# Substitutions in a minibinder against SH3 domain-binding glutamic acid-rich-like protein

The binder covers a surface formed by a serine-rich loop, the start of the helix after it, a second helix bearing both charges, and neighbouring loops. This surface belongs to SH3 domain-binding glutamic acid-rich-like protein from Acanthomorphata, and the sequence may be a single domain of it.

Target: MVIKVYIASSSGSVAVKKHQQEVVGFLEANRISFQEVDITMLEEQRLWMYRNIPQDRQPEKGNPLPPQIFNEDHYCGDYEDFFQSKENNTVFAFLGLSSQTSVKDSES

Starting binder, 72 residues: PSRRELVRDARKFAQFLFNMFQDEHGRDPTYEEYVEMMENNRAMFDVPDDREFEEFIRETYEEFMREARRRR

Co-folded model of the target and the binder:
């Protein structure tokens, strides 16, 4: 499983810079493996990001802001979603990470 | 980050949008197309005043178009 964090390395917004750093810093501090994807350097990945955020999770106006977080092809959420998962102590569930790769009910 | 650093990064991002349009369409954006791109990404710029943002859009468009015309 590969966590990808979409970021913009050149943002004119303090908030965007800060949010990106908070996400990346949290993942690093918790030793969660991830890749940064810079949408200002990787046009094809930026377009993929826009196409793969579910329609009901898209902003009302404008383009989605970085950071945007995916687990492979599965959209986890944006900064607000990440922040809420930290507040609720559900970050690993938010990222789609499990300590178990299989769950057995009863098996012979 | 300093105010000068934020302005520099804002200009870099605006340049990125302009270049992206050229790459995707094989032509320069019209002013209206550029305005739309900038407004769709407004939150990437710390320019809360509408008049200041409009001026930033105009200034960068003029600069980028001058550069594009020189390359022809």
């Amino acid at each position: 499983m590969v966590i990808k964090v979409y970021i913009a390395s050149s943002s004119g917004s303090v908030a965007v810079k800060k949010h990106q750093q908070e996400v990346v810093g949290f993942l690093e501090a918790n030793r969660i493996s991830f890749q940064e994807v810079d949408i200002t350097m990787l046009e094809e990945q930026r377009l993929w990001m826009y196409r793969n955020i579910p329609q009901d999770r898209q902003p009302e106006k404008g383009n989605p802001l970085p950071p945007q977080i995916f687990n492979e092809d599965h959209y986890c959420g944006d900064y607000e979603d990440f922040f809420q998962s930290k507040e609720n102590n559900t970050v690993f569930a938010f990222l789609g990470l499990s300590s178990q790769t299989s769950v057995k009910d009863s098996e012979s | 980050p300093s105010r000068r650093e934020l302005v520099r990064d804002a200009r870099k991002f605006a340049q990125f949008l302009f270049n992206m349009f050229q790459d995707e369409h094989g032509r320069d954006p019209t002013y209206e197309e550029y305005v739309e791109m900038m407004e769709n990404n407004r939150a990437m710029f710390d320019v809360p005043d509408d008049r200041e943002f409009e001026e930033f859009i105009r200034e960068t468009y003029e600069e980028f178009m001058r550069e594009a015309r020189r390359r022809r």

All structures and binding effects here are computed, not measured, and may be mistaken. Each variant is built on the running best and compared with it.

## 1. D23E

Binder D23, in helix 1, has no stable contact with the target. Lengthening it to glutamate leaves the ranking about level. E23 lies near target E43, a pairing of like charges with no evident cost.

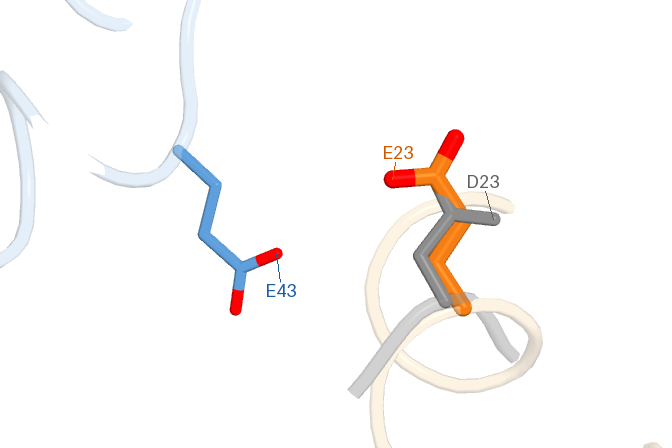
D23E beside target E43, with the old side chain gray, the new one orange and target residues blue. Dashes in these pictures mark polar contacts in a single prediction; the text goes by what most predictions agree on, which may be fewer bonds.

## 2. Q22E

Q22, also in binder helix 1, makes no lasting target contact. Predicted affinity holds steady with glutamate. The new charge stays clear of the interface, though binder F16 picks up target I39.

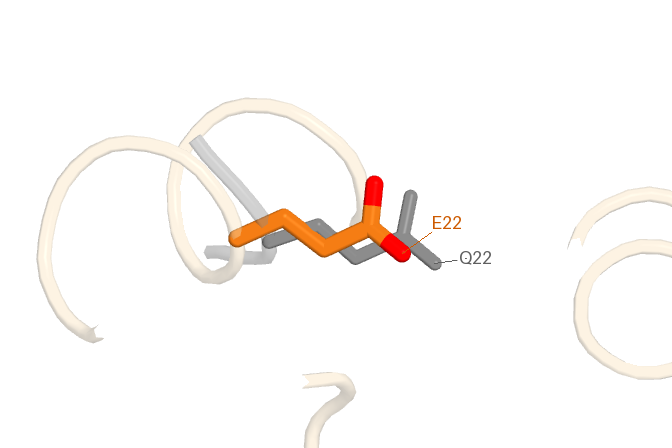
Q22E, with no target residue near enough to draw.

## 3. F45Q

F45, in binder helix 2, only grazes target G12 and S13. Glutamine ranks worse and is dropped. The variant has no reliable pose, and such light contacts hardly explain the loss; the ring may support the binder's own fold.

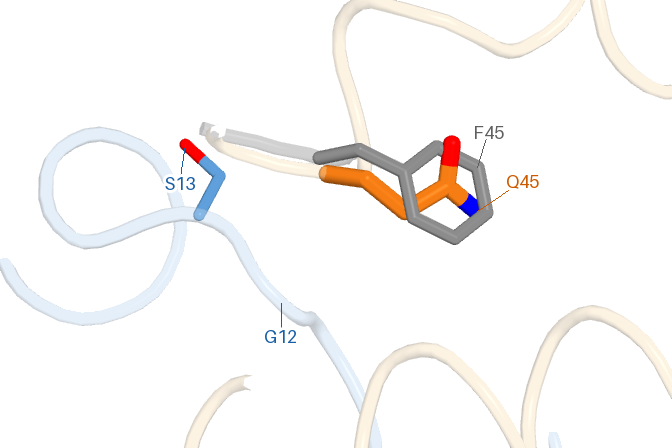
F45Q with target G12 and S13.

## 4. L6S

Binder L6, in helix 1, rests against target V14 and K17. Serine is predicted to impair binding, so leucine stays. The placement becomes uncertain, perhaps because a small polar side chain cannot cover valine and the hydrocarbon stem of lysine.

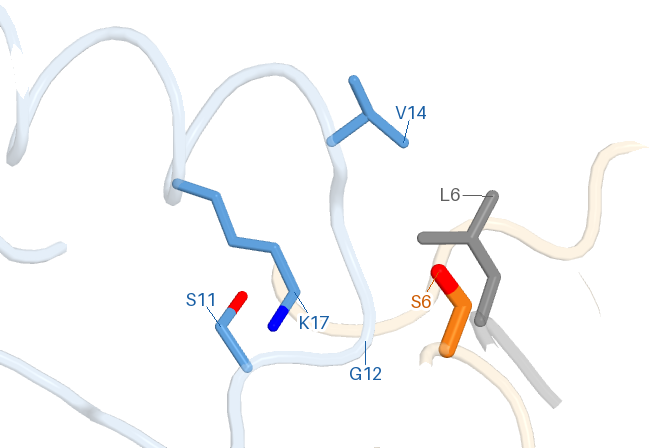
L6S with target S11, G12, V14 and K17.

## 5. D46K

Binder loop residue D46 hydrogen-bonds to target S13 and the V14 backbone, and pairs its own backbone with G12. With lysine, predicted affinity falls sharply. No dependable pose emerges. Aspartate suits the exposed backbone amides and partial positive charge at the start of a helix, which lysine probably cannot satisfy.

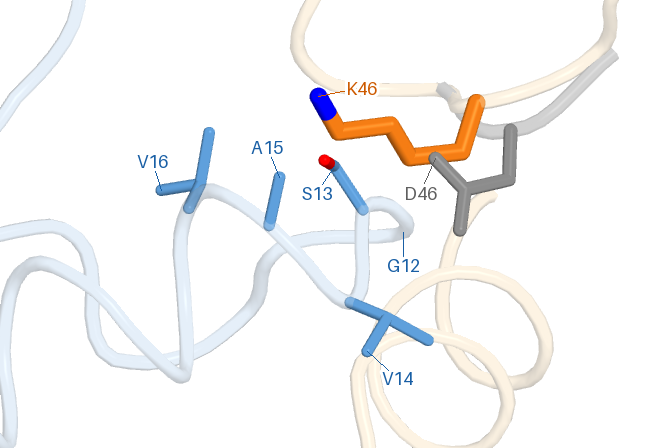
D46K laid onto the earlier pose, with target G12 through V16.

## 6. F13K

F13, in binder helix 1, leans on target T40. The lysine variant ranks far lower and cannot be placed with confidence. It likely puts a charge where a broad nonpolar face is needed.

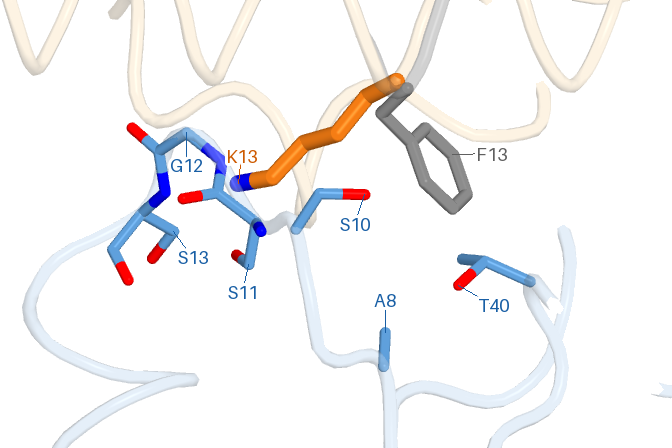
F13K laid onto the earlier pose, with target A8, S10 through S13, and T40.

## 7. F16W, N41K and D46N

Binder F16 (helix 1) lies against target T40 and R46, N41 (helix 2) hydrogen-bonds to target N63, and D46 holds the serine-rich loop. Together the substitutions rank far worse, leaving the starting design as the running best. The pose is unreliable. Extra bulk, a positive charge near target R46 or the lost carboxylate could each contribute.

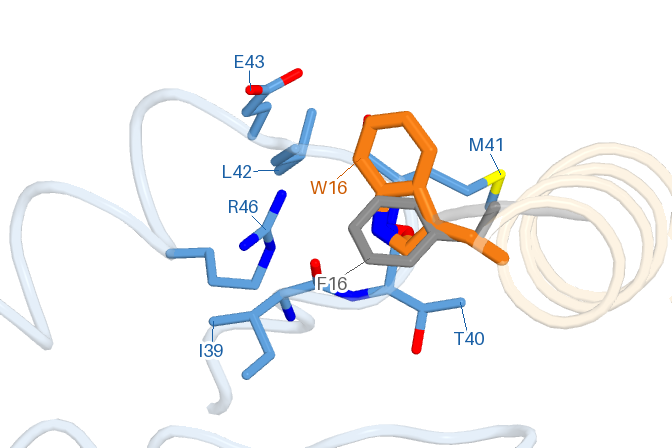
F16W with target I39 through E43, and R46.

## 8. E24D

Binder E24, in helix 1, forms a salt bridge with target R46 while sitting near E43. Shortening it makes little difference to the ranking, and it is not kept. D24 loses the bridge and remains near the like charge, suggesting that the bridge adds little.

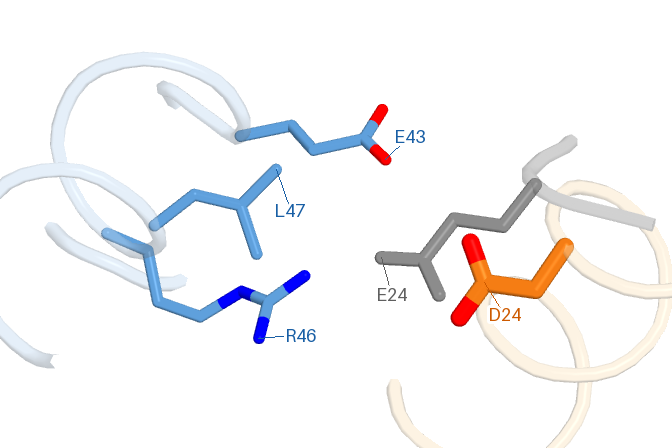
E24D with target E43, R46 and L47.

## 9. N41D

Binder N41 touches and hydrogen-bonds to target N63. Aspartate ranks far better and becomes the running best. D41 retains those contacts and adds a salt bridge to target R46, while binder E24 loses its bridge and binder N40 leaves target G62. A side chain of the same shape now links N63 and the arginine, which likely explains the gain.

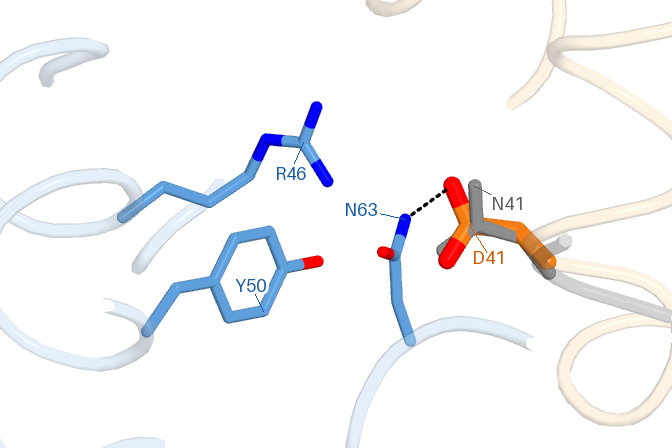
N41D with target R46, Y50 and N63.

## 10. D23R

In the running best, binder D23 sits near the like charge of target E43. Reversing the charge leaves predicted affinity essentially unchanged, and the variant is set aside. R23 does form a salt bridge with E43, but water may compete for this pair at the interface's edge.

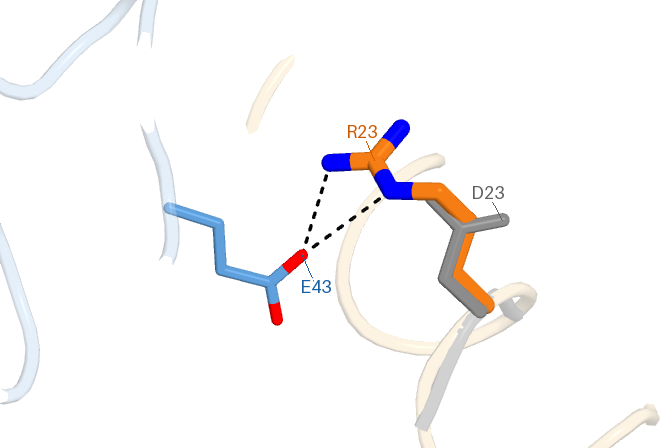
D23R with target E43.

## 11. K12R, D23R and A43G

Binder K12 (helix 1) contacts target S10, D23 lies near target E43, and binder A43 (helix 2) meets target L65. The combination is predicted to improve binding, and all three carry forward. R12 only brushes S10, R23 bridges to E43, and G43 lightly touches target S13, V16 and L65. D23R alone was neutral, so the other substitutions or their interplay probably matter, though these lighter contacts do not show how.

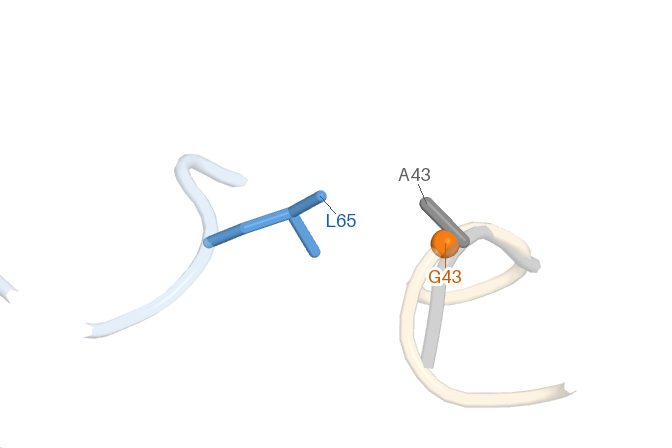
A43G with target L65.

## 12. H25K

H25, in binder helix 1, has no persistent target contact. The lysine variant ranks about the same and is not adopted. K25 finds no partner either.

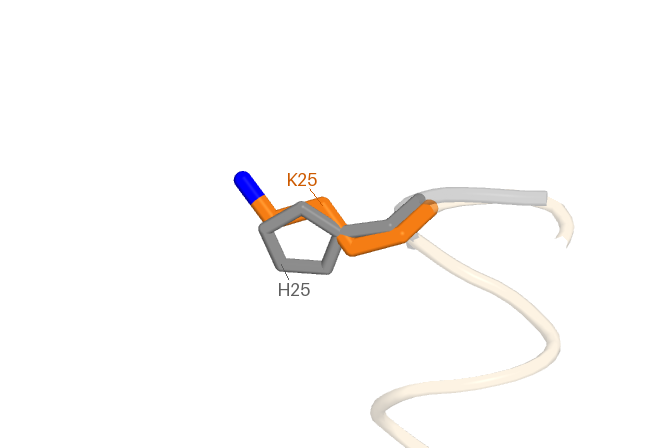
H25K, with no target residue within drawing range.

## 13. P48L

P48 sits in the binder loop after helix 2, without a regular target contact. Predicted affinity rises with leucine, giving a new running best. L48 also stays off the target, but binder V47 now touches target G12 and forms a backbone hydrogen bond with it. Binder M44 loses its backbone bond to S13, and D46 its bond to V14. Removing proline's constraint may let the loop settle more favorably.

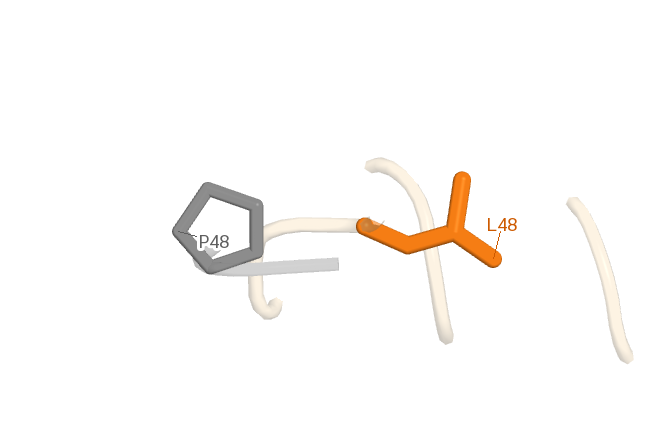
P48L, with the old binder laid onto the new pose and no target residue close enough to draw.

## 14. R23H

Binder R23 lies along target E43 and forms a salt bridge with it. Histidine ranks neither higher nor lower, so arginine remains. H23 hydrogen-bonds to E43 instead, consistent with a position that is largely indifferent to charge.

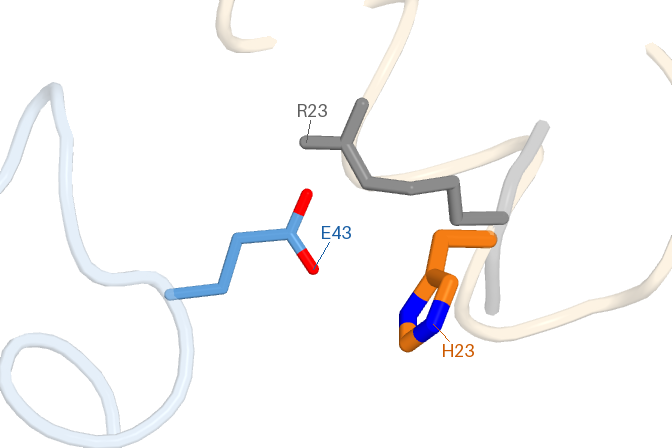
R23H with target E43.

## 15. E24Q

Binder E24 now lacks a consistent target contact. Removing its charge has no clear effect on predicted binding, and the running best stands. Q24 just skims target E43 and L47, probably too lightly to matter.

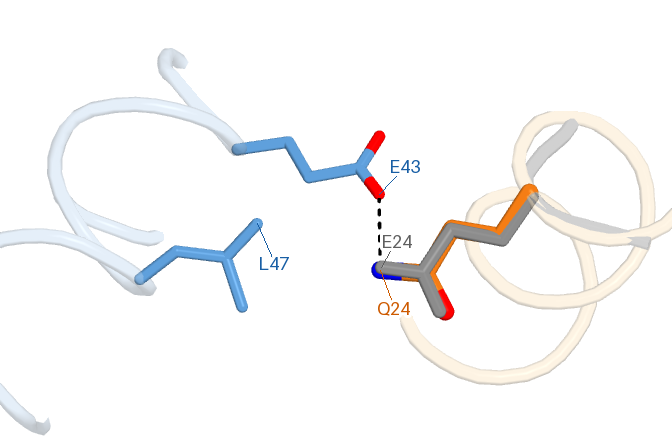
E24Q with target E43 and L47.

## 16. L6A, F13V and N40H

Binder L6 covers target G12, V14 and K17, and F13 meets T40. Binder N40, in helix 2, touches target G62 and pairs backbones with N63. This variant ranks far lower and is discarded. A6 reaches only G12, V13 touches S10 in place of T40, and H40 preserves the old contacts. Binder M20 also loses target R46, and D41 no longer nestles against N63. Shrinking the hydrophobic side chains is a plausible cause, though no substitution is isolated.

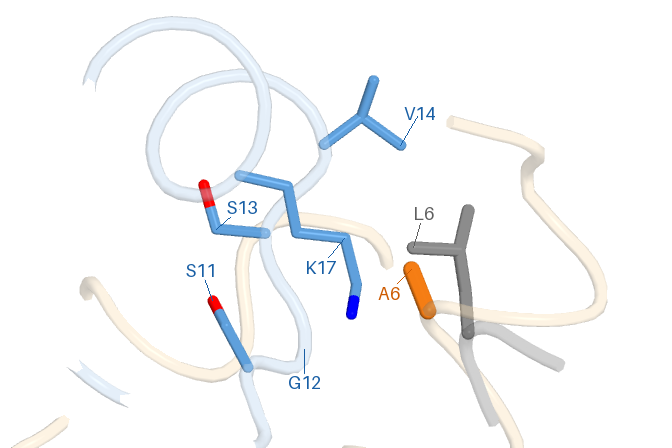
L6A with target S11 through V14, and K17.

## 17. T30S

T30, in the loop between binder helices 1 and 2, does not engage the target. With serine the ranking barely moves, and threonine stays. S30 likewise remains away from the interface.

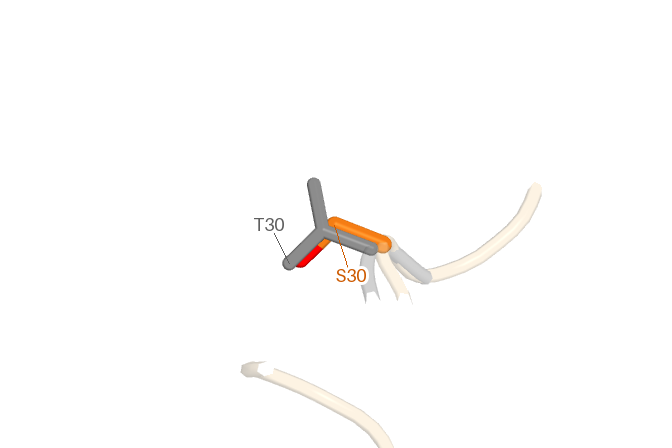
T30S, with no target residue nearby to draw.

## 18. M20I

Binder M20, in helix 1, lies across target E43 and R46. Isoleucine gives a comparable rank and is not carried forward. I20 reaches only E43, and binder F16 loses its own contact with that residue, so these contacts appear dispensable.

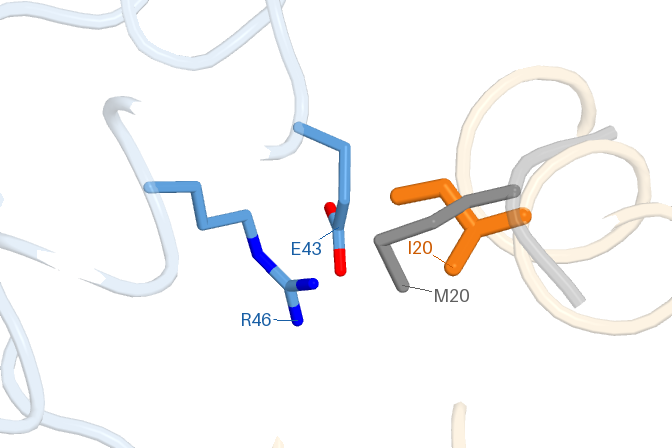
M20I with target E43 and R46.

## 19. D9L, F13T and N40Q

Binder D9, in helix 1, touches target S10 and S11 and forms a salt bridge with K17. F13 meets target T40, and N40 contacts target G62 and N63. Predicted affinity falls when all three change. L9 keeps the serines but loses the bridge, T13 trades T40 for a hydrogen bond to the S10 backbone, and Q40 retains only the backbone bond.

Binder F16 and M44 gain target M41 and A8 respectively, while L6 slips off V14, F16 off R46, and D41 out of close packing with N63. The missing bridge and ring may both contribute, but their effects cannot be separated.

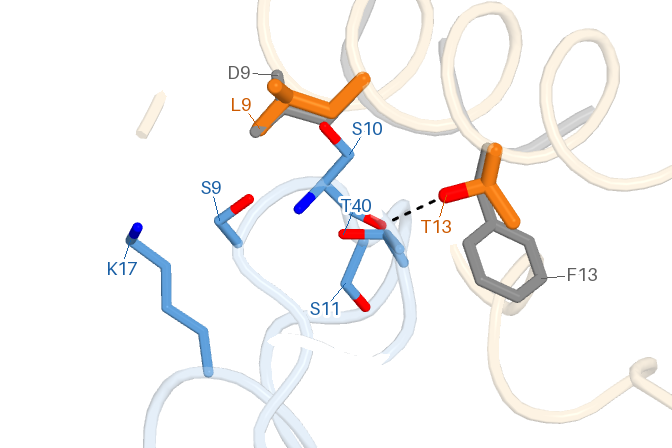
D9L and F13T with target S9, S10, S11, K17 and T40.

## The resulting design

The overall best is variant 13, carrying K12R, D23R, N41D, A43G and P48L. It ranks far better than the start, with a confidently predicted interface.

Final binder: PSRRELVRDARRFAQFLFNMFQREHGRDPTYEEYVEMMENDRGMFDVLDDREFEEFIRETYEEFMREARRRR

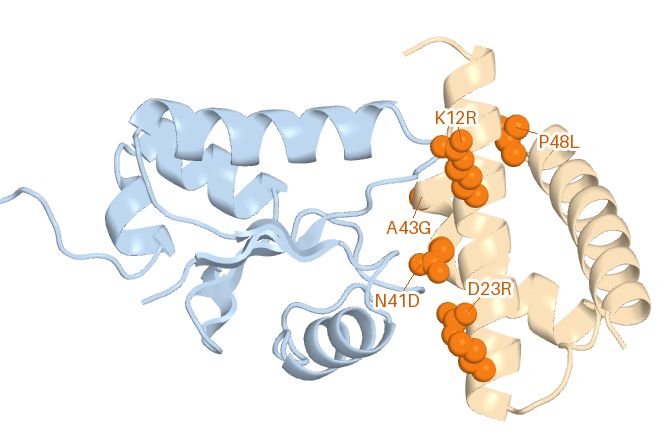
The final complex, target pale blue and binder pale orange, with side chains that differ from the start as orange spheres.

## What the target wants from a binder

The predictions favor an aspartate at binder position 41, linking target R46 and N63. They also favor keeping D46 against target G12 and S13, where lysine is strongly disfavored. Beside it, binder M44 fills the nonpolar patch around target V16, L65 and P66, though it was never varied. Leucine is preferred to proline at binder position 48, apparently through the loop's shape.

On binder helix 1, the predictions favor large hydrophobic side chains: L6 over target V14 and K17, and F13 against T40. Small or polar replacements there are best avoided, as is glutamine in place of binder F45. Keeping binder D9 opposite target K17 and F16 against T40 and R46 is reasonable, though both changed only in combinations; R12 and G43 likewise lack individual tests.

Binder positions 20, 22 to 25, and 30 tolerate the substitutions tried. The predictions give little reward for pairing a charge with target E43, and favor securing the serine-rich loop and the site between target R46 and N63.